# Reading a nanobody interface with a putative adenylate kinase

The surface this nanobody covers on its target, a putative adenylate kinase, is largely helical, with exposed hydrophobic side chains set among acidic ones and loops around the edges.

Target sequence: MTGIRIAVTGTPGVGKTTFCERFKWSKISVQELAEQHGCIDEVDEDGVAPIDVDALSQEINWPEGDYWLIDGHLSHLLPVDAAIVIRCKPSALQRRLESRGYSAQKINENVECELIGSIVAECLDLPFLELDSADGLESMIASAEAWITDGFKPQRPSEPIDWIHEIHGED

Starting nanobody: EVQLVESGGGLVQPGRSLTLSCAASGSITDKNVMGWYRQAPGKQRELVAAIAERRPLYADSVKGRFTISRDNAKNSIYLQMNSLRPEDTALYYCARFTMRNGIRIYWGQGTQVTVSS

Co-folded model of the target and the binder:
Amino acid sequence: MTGIRIAVTGTPGVGKTTFCERFKWSKISVQELAEQHGCIDEVDEDGVAPIDVDALSQEINWPEGDYWLIDGHLSHLLPVDAAIVIRCKPSALQRRLESRGYSAQKINENVECELIGSIVAECLDLPFLELDSADGLESMIASAEAWITDGFKPQRPSEPIDWIHEIHGED
Amino acid sequence: EVQLVESGGGLVQPGRSLTLSCAASGSITDKNVMGWYRQAPGKQRELVAAIAERRPLYADSVKGRFTISRDNAKNSIYLQMNSLRPEDTALYYCARFTMRNGIRIYWGQGTQVTVSS
Repeated sequence: MTGIRIAVTGTPGVGKTTFCERFKWSKISVQELAEQHGCIDEVDEDGVAPIDVDALSQEINWPEGDYWLIDGHLSHLLPVDAAIVIRCKPSALQRRLESRGYSAQKINENVECELIGSIVAECLDLPFLELDSADGLESMIASAEAWITDGFKPQRPSEPIDWIHEIHGED
Repeated sequence: EVQLVESGGGLVQPGRSLTLSCAASGSITDKNVMGWYRQAPGKQRELVAAIAERRPLYADSVKGRFTISRDNAKNSIYLQMNSLRPEDTALYYCARFTMRNGIRIYWGQGTQVTVSS
């Protein structure tokens, strides 16, 4: 095997970068890869330059090395071997995004994306692991290391995360 | 760009049924997360049901009464609403989630459902 690339993905604000910094593997962000390959579109109305992930996926030249974490909410759309999906309770995610100064519209889009599990739906063609950010960084790292050592098994979460009860149970 | 058009709303008596349809102008696949939201007067828009490759997800308030389905060949999703109650009165929106150009939710214009004697 020439090398393993694992997407570390999840809604913006769930703690992907903090997870990657604690993990032992080399890491690179989707943003860095897009910049290196010239796959950045014109700045949008929020002042953000969107990544052309389809162009990046076609043009990508992976960095050398045996094992890489690919950090970003689009990383699972690149030609990777497996995905780690970090999840965050929608109420906690909302608070994190408010503290980052996101617009109300952007907060709503991200929180609804997390509530429904939109990123997980895009990972169904990959072996993937769900990690709940509430379990804490040490627990998440240990779970990821075990899963990788077991050859990405199970290939699907045995207890999928479902936030919908969390939101509607208060009413 | 995909456009979403809802239909099937109307005025109905409590206990009756309606089927909402949402047609997308572009192709949809099992990977696409789509759903139904609703907004009652004076309230925030709320999730009703969502569907992707995984099993459908429902708000607790509609579970057992509403059924979401998808027909990829017709580029459509549906919401079968049974045992309608006055509190189901709302403007119902179809939604499509996309990640490829940033996290976006695309909305239809909505179809009104009114449950009243």

All structures and binding changes here are computed predictions, not laboratory measurements. Residues are numbered sequentially along each chain, not by an antibody scheme. Every edit is made in the binder, and each candidate is compared with its parent, the best design so far.

## Candidate 1

Problem: Ala50, in CDR2, rests against target Ile116. Relative to the parent, is Ala50Gln predicted to be a tighter or a looser binder?

Solution: Looser. Gln50 hydrogen-bonds to the Ile116 backbone, and binder Arg104 gains a salt bridge to target Glu109. These probably fail to repay the cost of a larger, polar group at a hydrophobic contact. Ala50 stays.

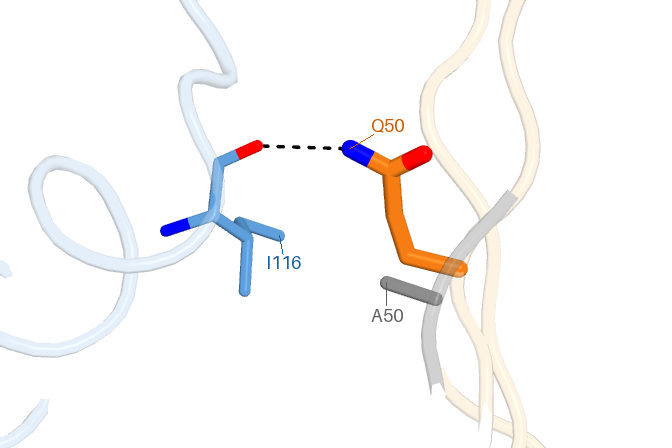
Ala50Gln beside target Ile116, with the old side chain gray, the new one orange and the target blue. The close-ups each come from a single predicted structure, whose polar contacts are dashed; the discussion ignores those that don't recur across predictions.

## Candidate 2

Problem: Lys31 in CDR1 forms a salt bridge with target Asp125, while Arg100 in CDR3 pairs with target Asp54 and touches Val53. Is predicted binding worse or better with Lys31Asn + Arg100Ile?

Solution: Neither, so the parent stands. Asn31 meets target Glu122, and Ile100 grazes target Pro50 and Ile51. Both salt bridges appear dispensable, perhaps because water competes for these charges.

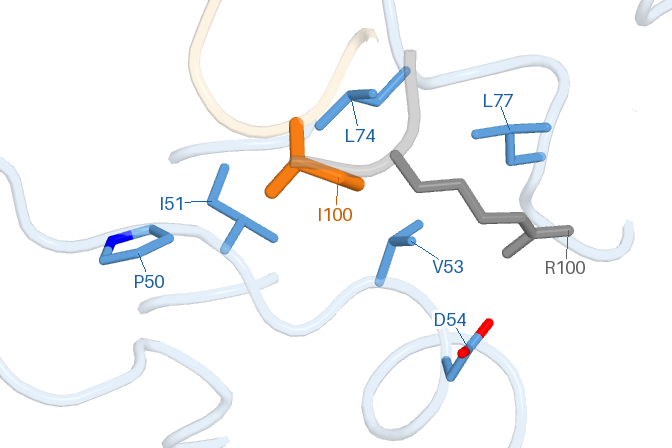
Arg100Ile with target Pro50, Ile51, Val53 and Asp54.

## Candidate 3

Problem: Glu53 in CDR2 touches target Leu124, and Phe97 in CDR3 lies against target Glu112, Cys113 and Ile116. Would Glu53Thr + Phe97Asn be expected to bind better or worse than the parent?

Solution: Worse, and both edits are dropped. Thr53 still touches Leu124, but Asn97 trades the ring's packing for a hydrogen bond to target Ser118. Losing the ring is the likelier cause, though the pair does not isolate it.

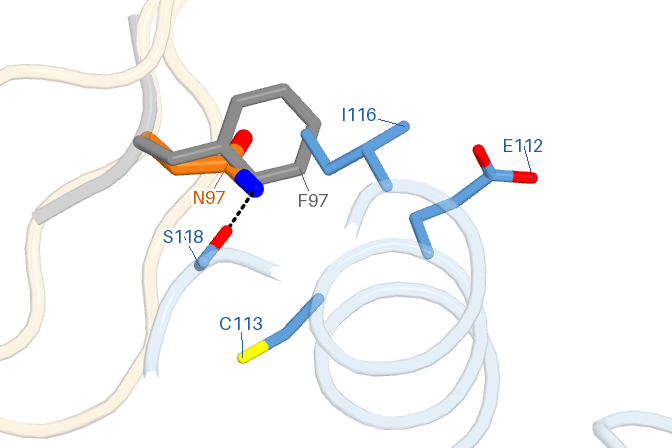
Phe97Asn among target Glu112, Cys113, Ile116 and Ser118.

## Candidate 4

Problem: Ile103 in CDR3 nestles among target Pro12, Glu109, Asn110 and Cys113. True or false: Ile103Lys is predicted to favor binding.

Solution: False; predicted binding is about the same, and Ile103 stays. Lys103 only brushes Glu109, and the pose shifts, costing binder Val33 and Phe97 some packing. New contacts may compensate: binder Arg104 reaches target Asn110 and Cys113, and binder Lys31 reaches target Glu122.

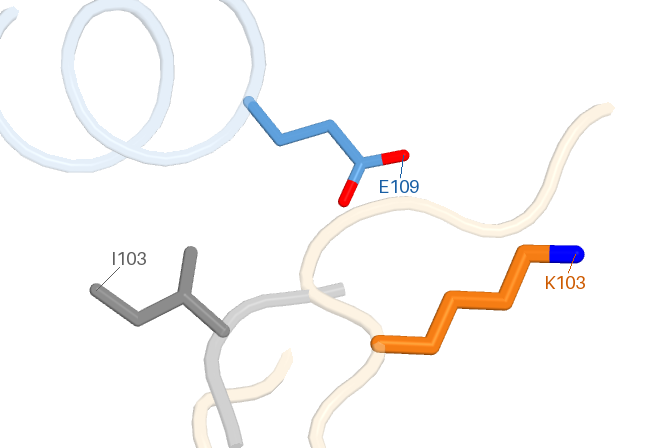
Ile103Lys near target Glu109, with the old binder laid onto the new pose.

## Candidate 5

Problem: Binder Arg100 contacts target Val53 and Asp54, while its neighbor Asn101 has no consistent partner. Is Arg100Leu + Asn101Phe modelled as a tighter or a looser binder than the parent?

Solution: Neither, and the pair is set aside. Leu100 only skims the target, Phe101 leans on target Pro50, and binder Met99 and Ile103 add contacts with target Ser118 and Thr11, respectively. Extra packing may offset the lost salt bridge, or both may matter little.

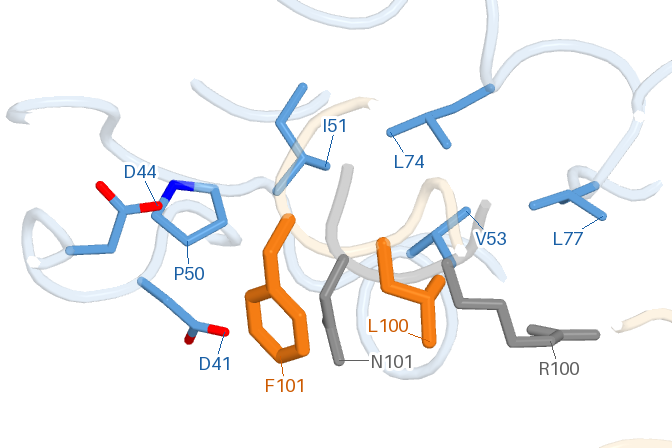
Arg100Leu + Asn101Phe near target Pro50, Ile51 and Val53.

## Candidate 6

Problem: Tyr58 in CDR2 makes only glancing contact with target Ile164. Is computed binding worse or better with Tyr58Leu?

Solution: Neither; it is essentially unchanged. Leu58 is just as marginal against Ile164, suggesting that this position contributes little. Tyr58 stays.

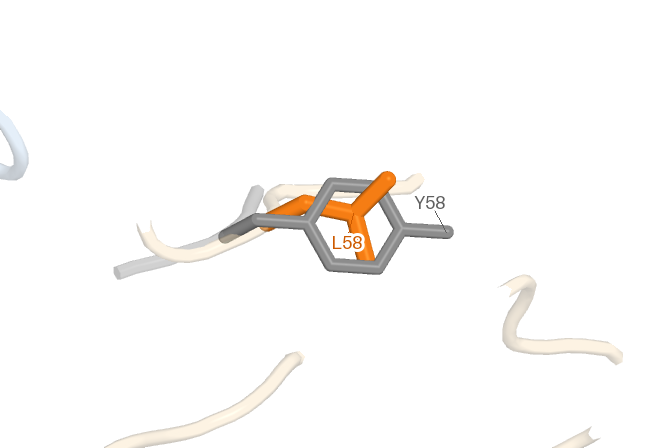
Tyr58Leu, with no target residue close enough to draw.

## Candidate 7

Problem: Binder Phe97 covers target Glu112, Cys113 and Ile116. Would Phe97His be predicted to bind better or worse than the parent?

Solution: About the same, so Phe97 remains. His97 loses Cys113 but still lies against Glu112 and Ile116. A flat ring of modest size seems sufficient, even a more polar one.

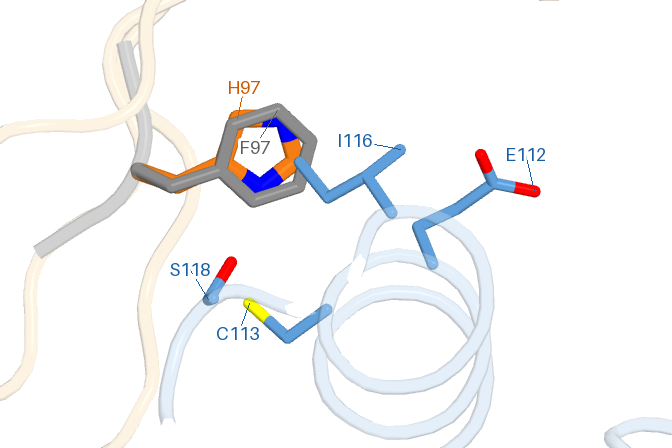
Phe97His with target Glu112, Cys113, Ile116 and Ser118.

## Candidate 8

Problem: Asn101 in CDR3 makes no lasting contact with the target. True or false: relative to the parent, Asn101Thr is expected to favor binding.

Solution: False; the prediction is unaffected. Thr101 reaches target Pro50, as phenylalanine does, but this contact apparently adds little. Asn101 stays.

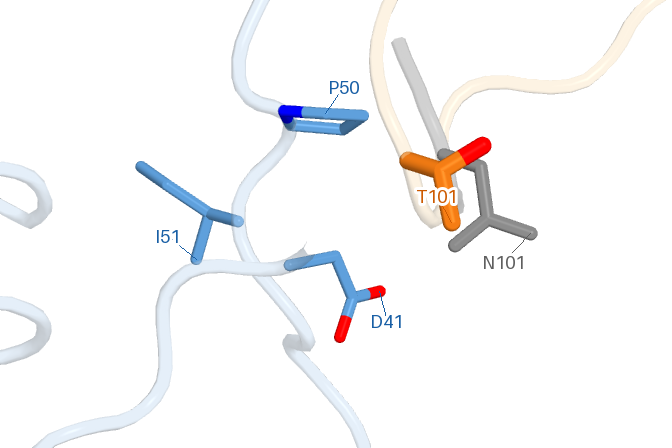
Asn101Thr near target Asp41, Pro50 and Ile51.

## Candidate 9

Problem: Leu57 in CDR2 sits on target Ile164, and binder Phe97 on target Glu112, Cys113 and Ile116. Is Leu57Glu + Phe97Tyr predicted to be a tighter or a looser binder?

Solution: Looser, so the parent stands. Both new side chains keep the old contacts, but Glu57 brings a negative charge close to target Asp162. Repulsion is a plausible cause, although a cost from the tyrosine hydroxyl cannot be excluded.

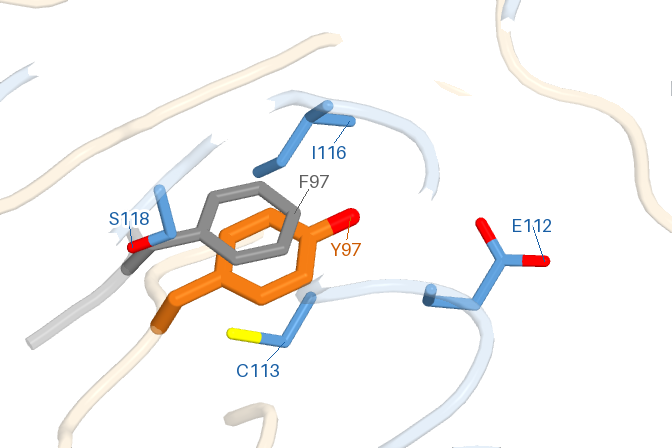
Phe97Tyr against target Glu112, Cys113, Ile116 and Ser118.

## Candidate 10

Problem: In CDR3, Arg100 engages target Val53 and Asp54, and Arg104 lightly touches target Asp44 and Glu109. Is modelled binding worse or better with Arg100Val + Arg104Asn?

Solution: Worse, and both arginines stay. Val100 finds no stable partner, and Asn104 only grazes Glu109. Other candidates lose Arg100 without penalty, so the cost may come from removing Arg104, or both positive charges, beside an acidic surface.

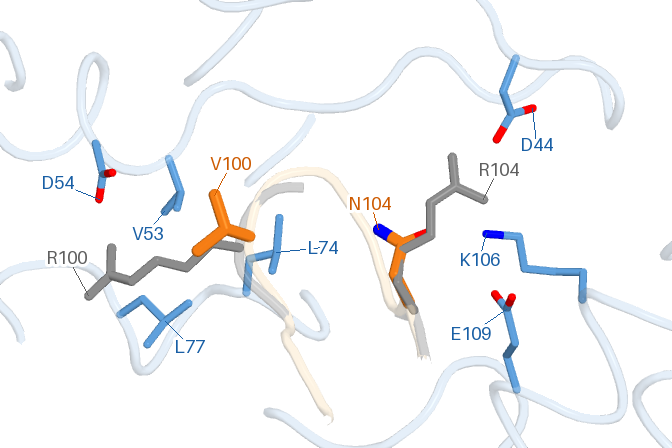
Arg100Val + Arg104Asn with target Asp44, Val53, Asp54 and Glu109.

## Candidate 11

Problem: Arg54 in CDR2 just reaches target Leu124. Would Arg54Tyr be expected to bind better or worse than the parent?

Solution: Better, and it becomes the parent. Tyr54 settles against Leu124. The gain could come from this packing or from removing a long, positively charged side chain from a largely hydrophobic neighborhood.

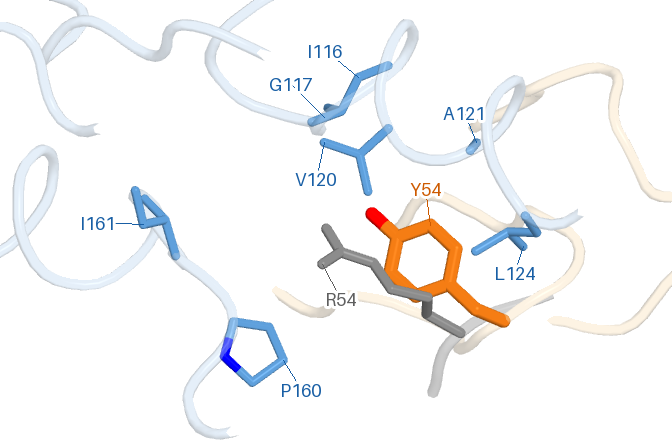
Arg54Tyr near target Val120, Ala121, Leu124 and Pro160.

## Candidate 12

Problem: Binder Tyr54 now rests on target Leu124. True or false: Tyr54Asp is predicted to favor binding.

Solution: False; predicted binding is about level, and Tyr54 stays. Asp54 has no consistent contact, and binder Asp60 loses a hydrogen bond to target His165. The contacts do not explain the tie, which suggests that removing arginine matters more than adding the ring.

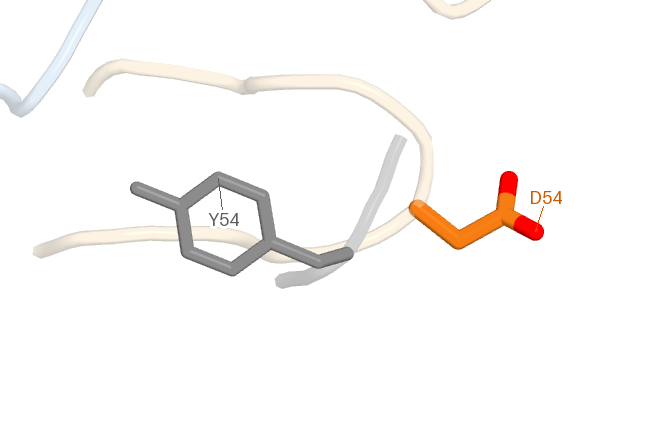
Tyr54Asp, with the old binder laid onto the new pose and no target residue near enough to draw.

## Candidate 13

Problem: Binder Phe97 spans target Glu112, Cys113 and Ile116. Relative to the parent, is Phe97Trp computed to be a tighter or a looser binder?

Solution: Looser, so Phe97 is retained. Trp97 keeps only Ile116, although binder Tyr54 gains contact with target Pro160. The double ring is probably too bulky to sit where phenylalanine and histidine fit.

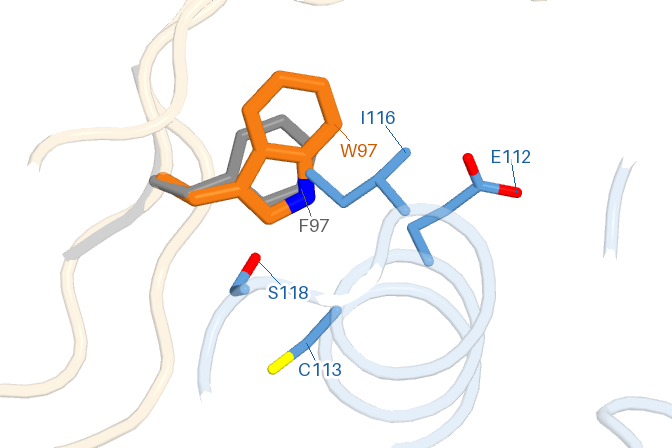
Phe97Trp beside target Glu112, Cys113, Ile116 and Ser118.

## Candidate 14

Problem: Val33 in CDR1 presses against target Ile116 and Ser118. Is predicted binding worse or better with Val33Ser?

Solution: Better, and the edit is carried forward. Ser33 gives up Ile116 but hydrogen-bonds to Ser118. Binder Ala52 now meets Ile116, while binder Glu53 touches target Val120 and forms a salt bridge with target Arg87. The small hydroxyl side chain likely suits its polar partner and may let CDR2 settle closer.

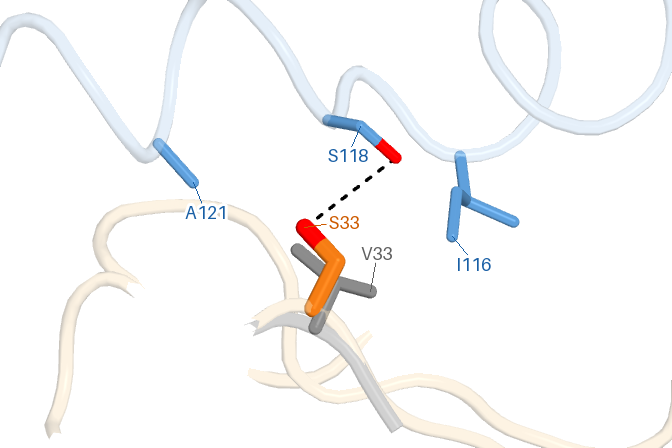
Val33Ser with target Ile116, Ser118 and Ala121.

## Candidate 15

Problem: Met99 in CDR3 lies along target Cys113, Ser118, Ile119 and Glu122. Would Met99Leu be predicted to bind better or worse than the parent?

Solution: Neither, and Met99 stays. Leu99 keeps Ile119 and Glu122, which may be the contacts that count here. Binder Ile103 loses target His73, and binder Arg104 its salt bridge to target Asp44, without evident cost.

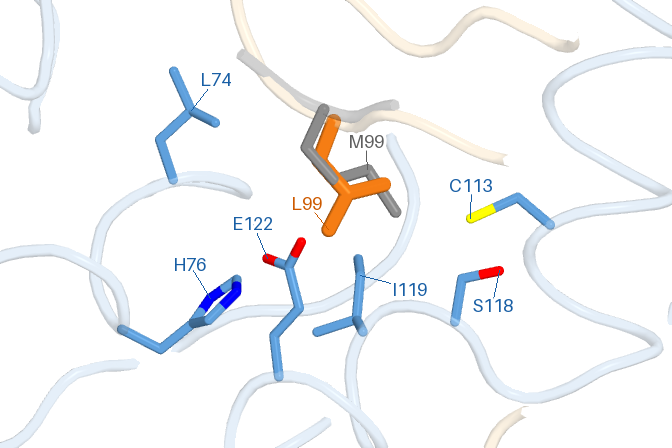
Met99Leu among target Cys113, Ser118, Ile119 and Glu122.

## Candidate 16

Problem: Binder Glu53 pairs with target Arg87 and touches Val120, but lies near the target's like-charged Glu130. Binder Met99 contacts target Cys113, Ser118, Ile119 and Glu122. True or false: Glu53Gly + Met99Val is expected to favor binding.

Solution: True, and both edits are kept. Gly53 skims target Ala121 and Leu124, and Val99 holds Ile119 and Glu122. Binder Ala52 and Ile103 lose contact with target Ile116 and Glu109, respectively. Relief of repulsion, a freer backbone or a more compact fit at position 99 could outweigh these losses, but neither edit can be credited alone.

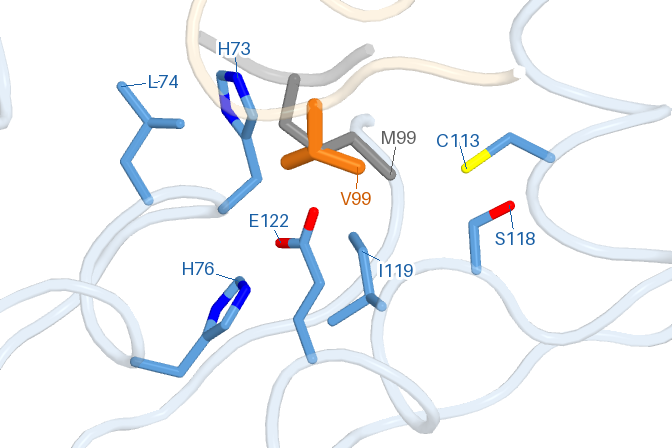
Met99Val with target Cys113, Ser118, Ile119 and Glu122.

## The best design and what the target wants

The best design carries Val33Ser + Glu53Gly + Arg54Tyr + Met99Val. It is predicted to bind far better than the start, and its interface is modelled with confidence.

Final nanobody: EVQLVESGGGLVQPGRSLTLSCAASGSITDKNSMGWYRQAPGKQRELVAAIAGYRPLYADSVKGRFTISRDNAKNSIYLQMNSLRPEDTALYYCARFTVRNGIRIYWGQGTQVTVSS

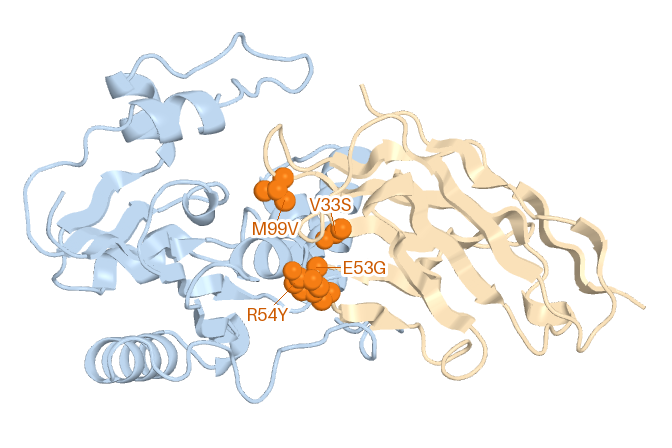
The final complex, with the target pale blue, the binder pale orange and side chains that differ from the start as orange spheres.

The predictions favor hydrophobic cover for target Ile116, supplied by binder Leu47, Ala50, Leu57 and Phe97, with the two leucines also covering target Ile164. Binder Tyr37 and Ile105 engage target Glu112 nearby, though no edit tests them.

Among the binder variants tried, position 97 does best with a single ring, phenylalanine or histidine, position 50 with a small nonpolar side chain, and position 33 with serine facing target Ser118. Glycine at 53 and valine at 99 are favored as a pair. Binder positions 31, 58, 100, 101 and 103 appear more forgiving.

The predictions argue against glutamine at 50, arginine at 54 and tryptophan at 97. Less certainly, because the evidence comes from paired edits, they also disfavor losing the ring at 97, placing an acid at 57 near target Asp162, and removing Arg100 and Arg104 together from a CDR3 that faces an acidic surface.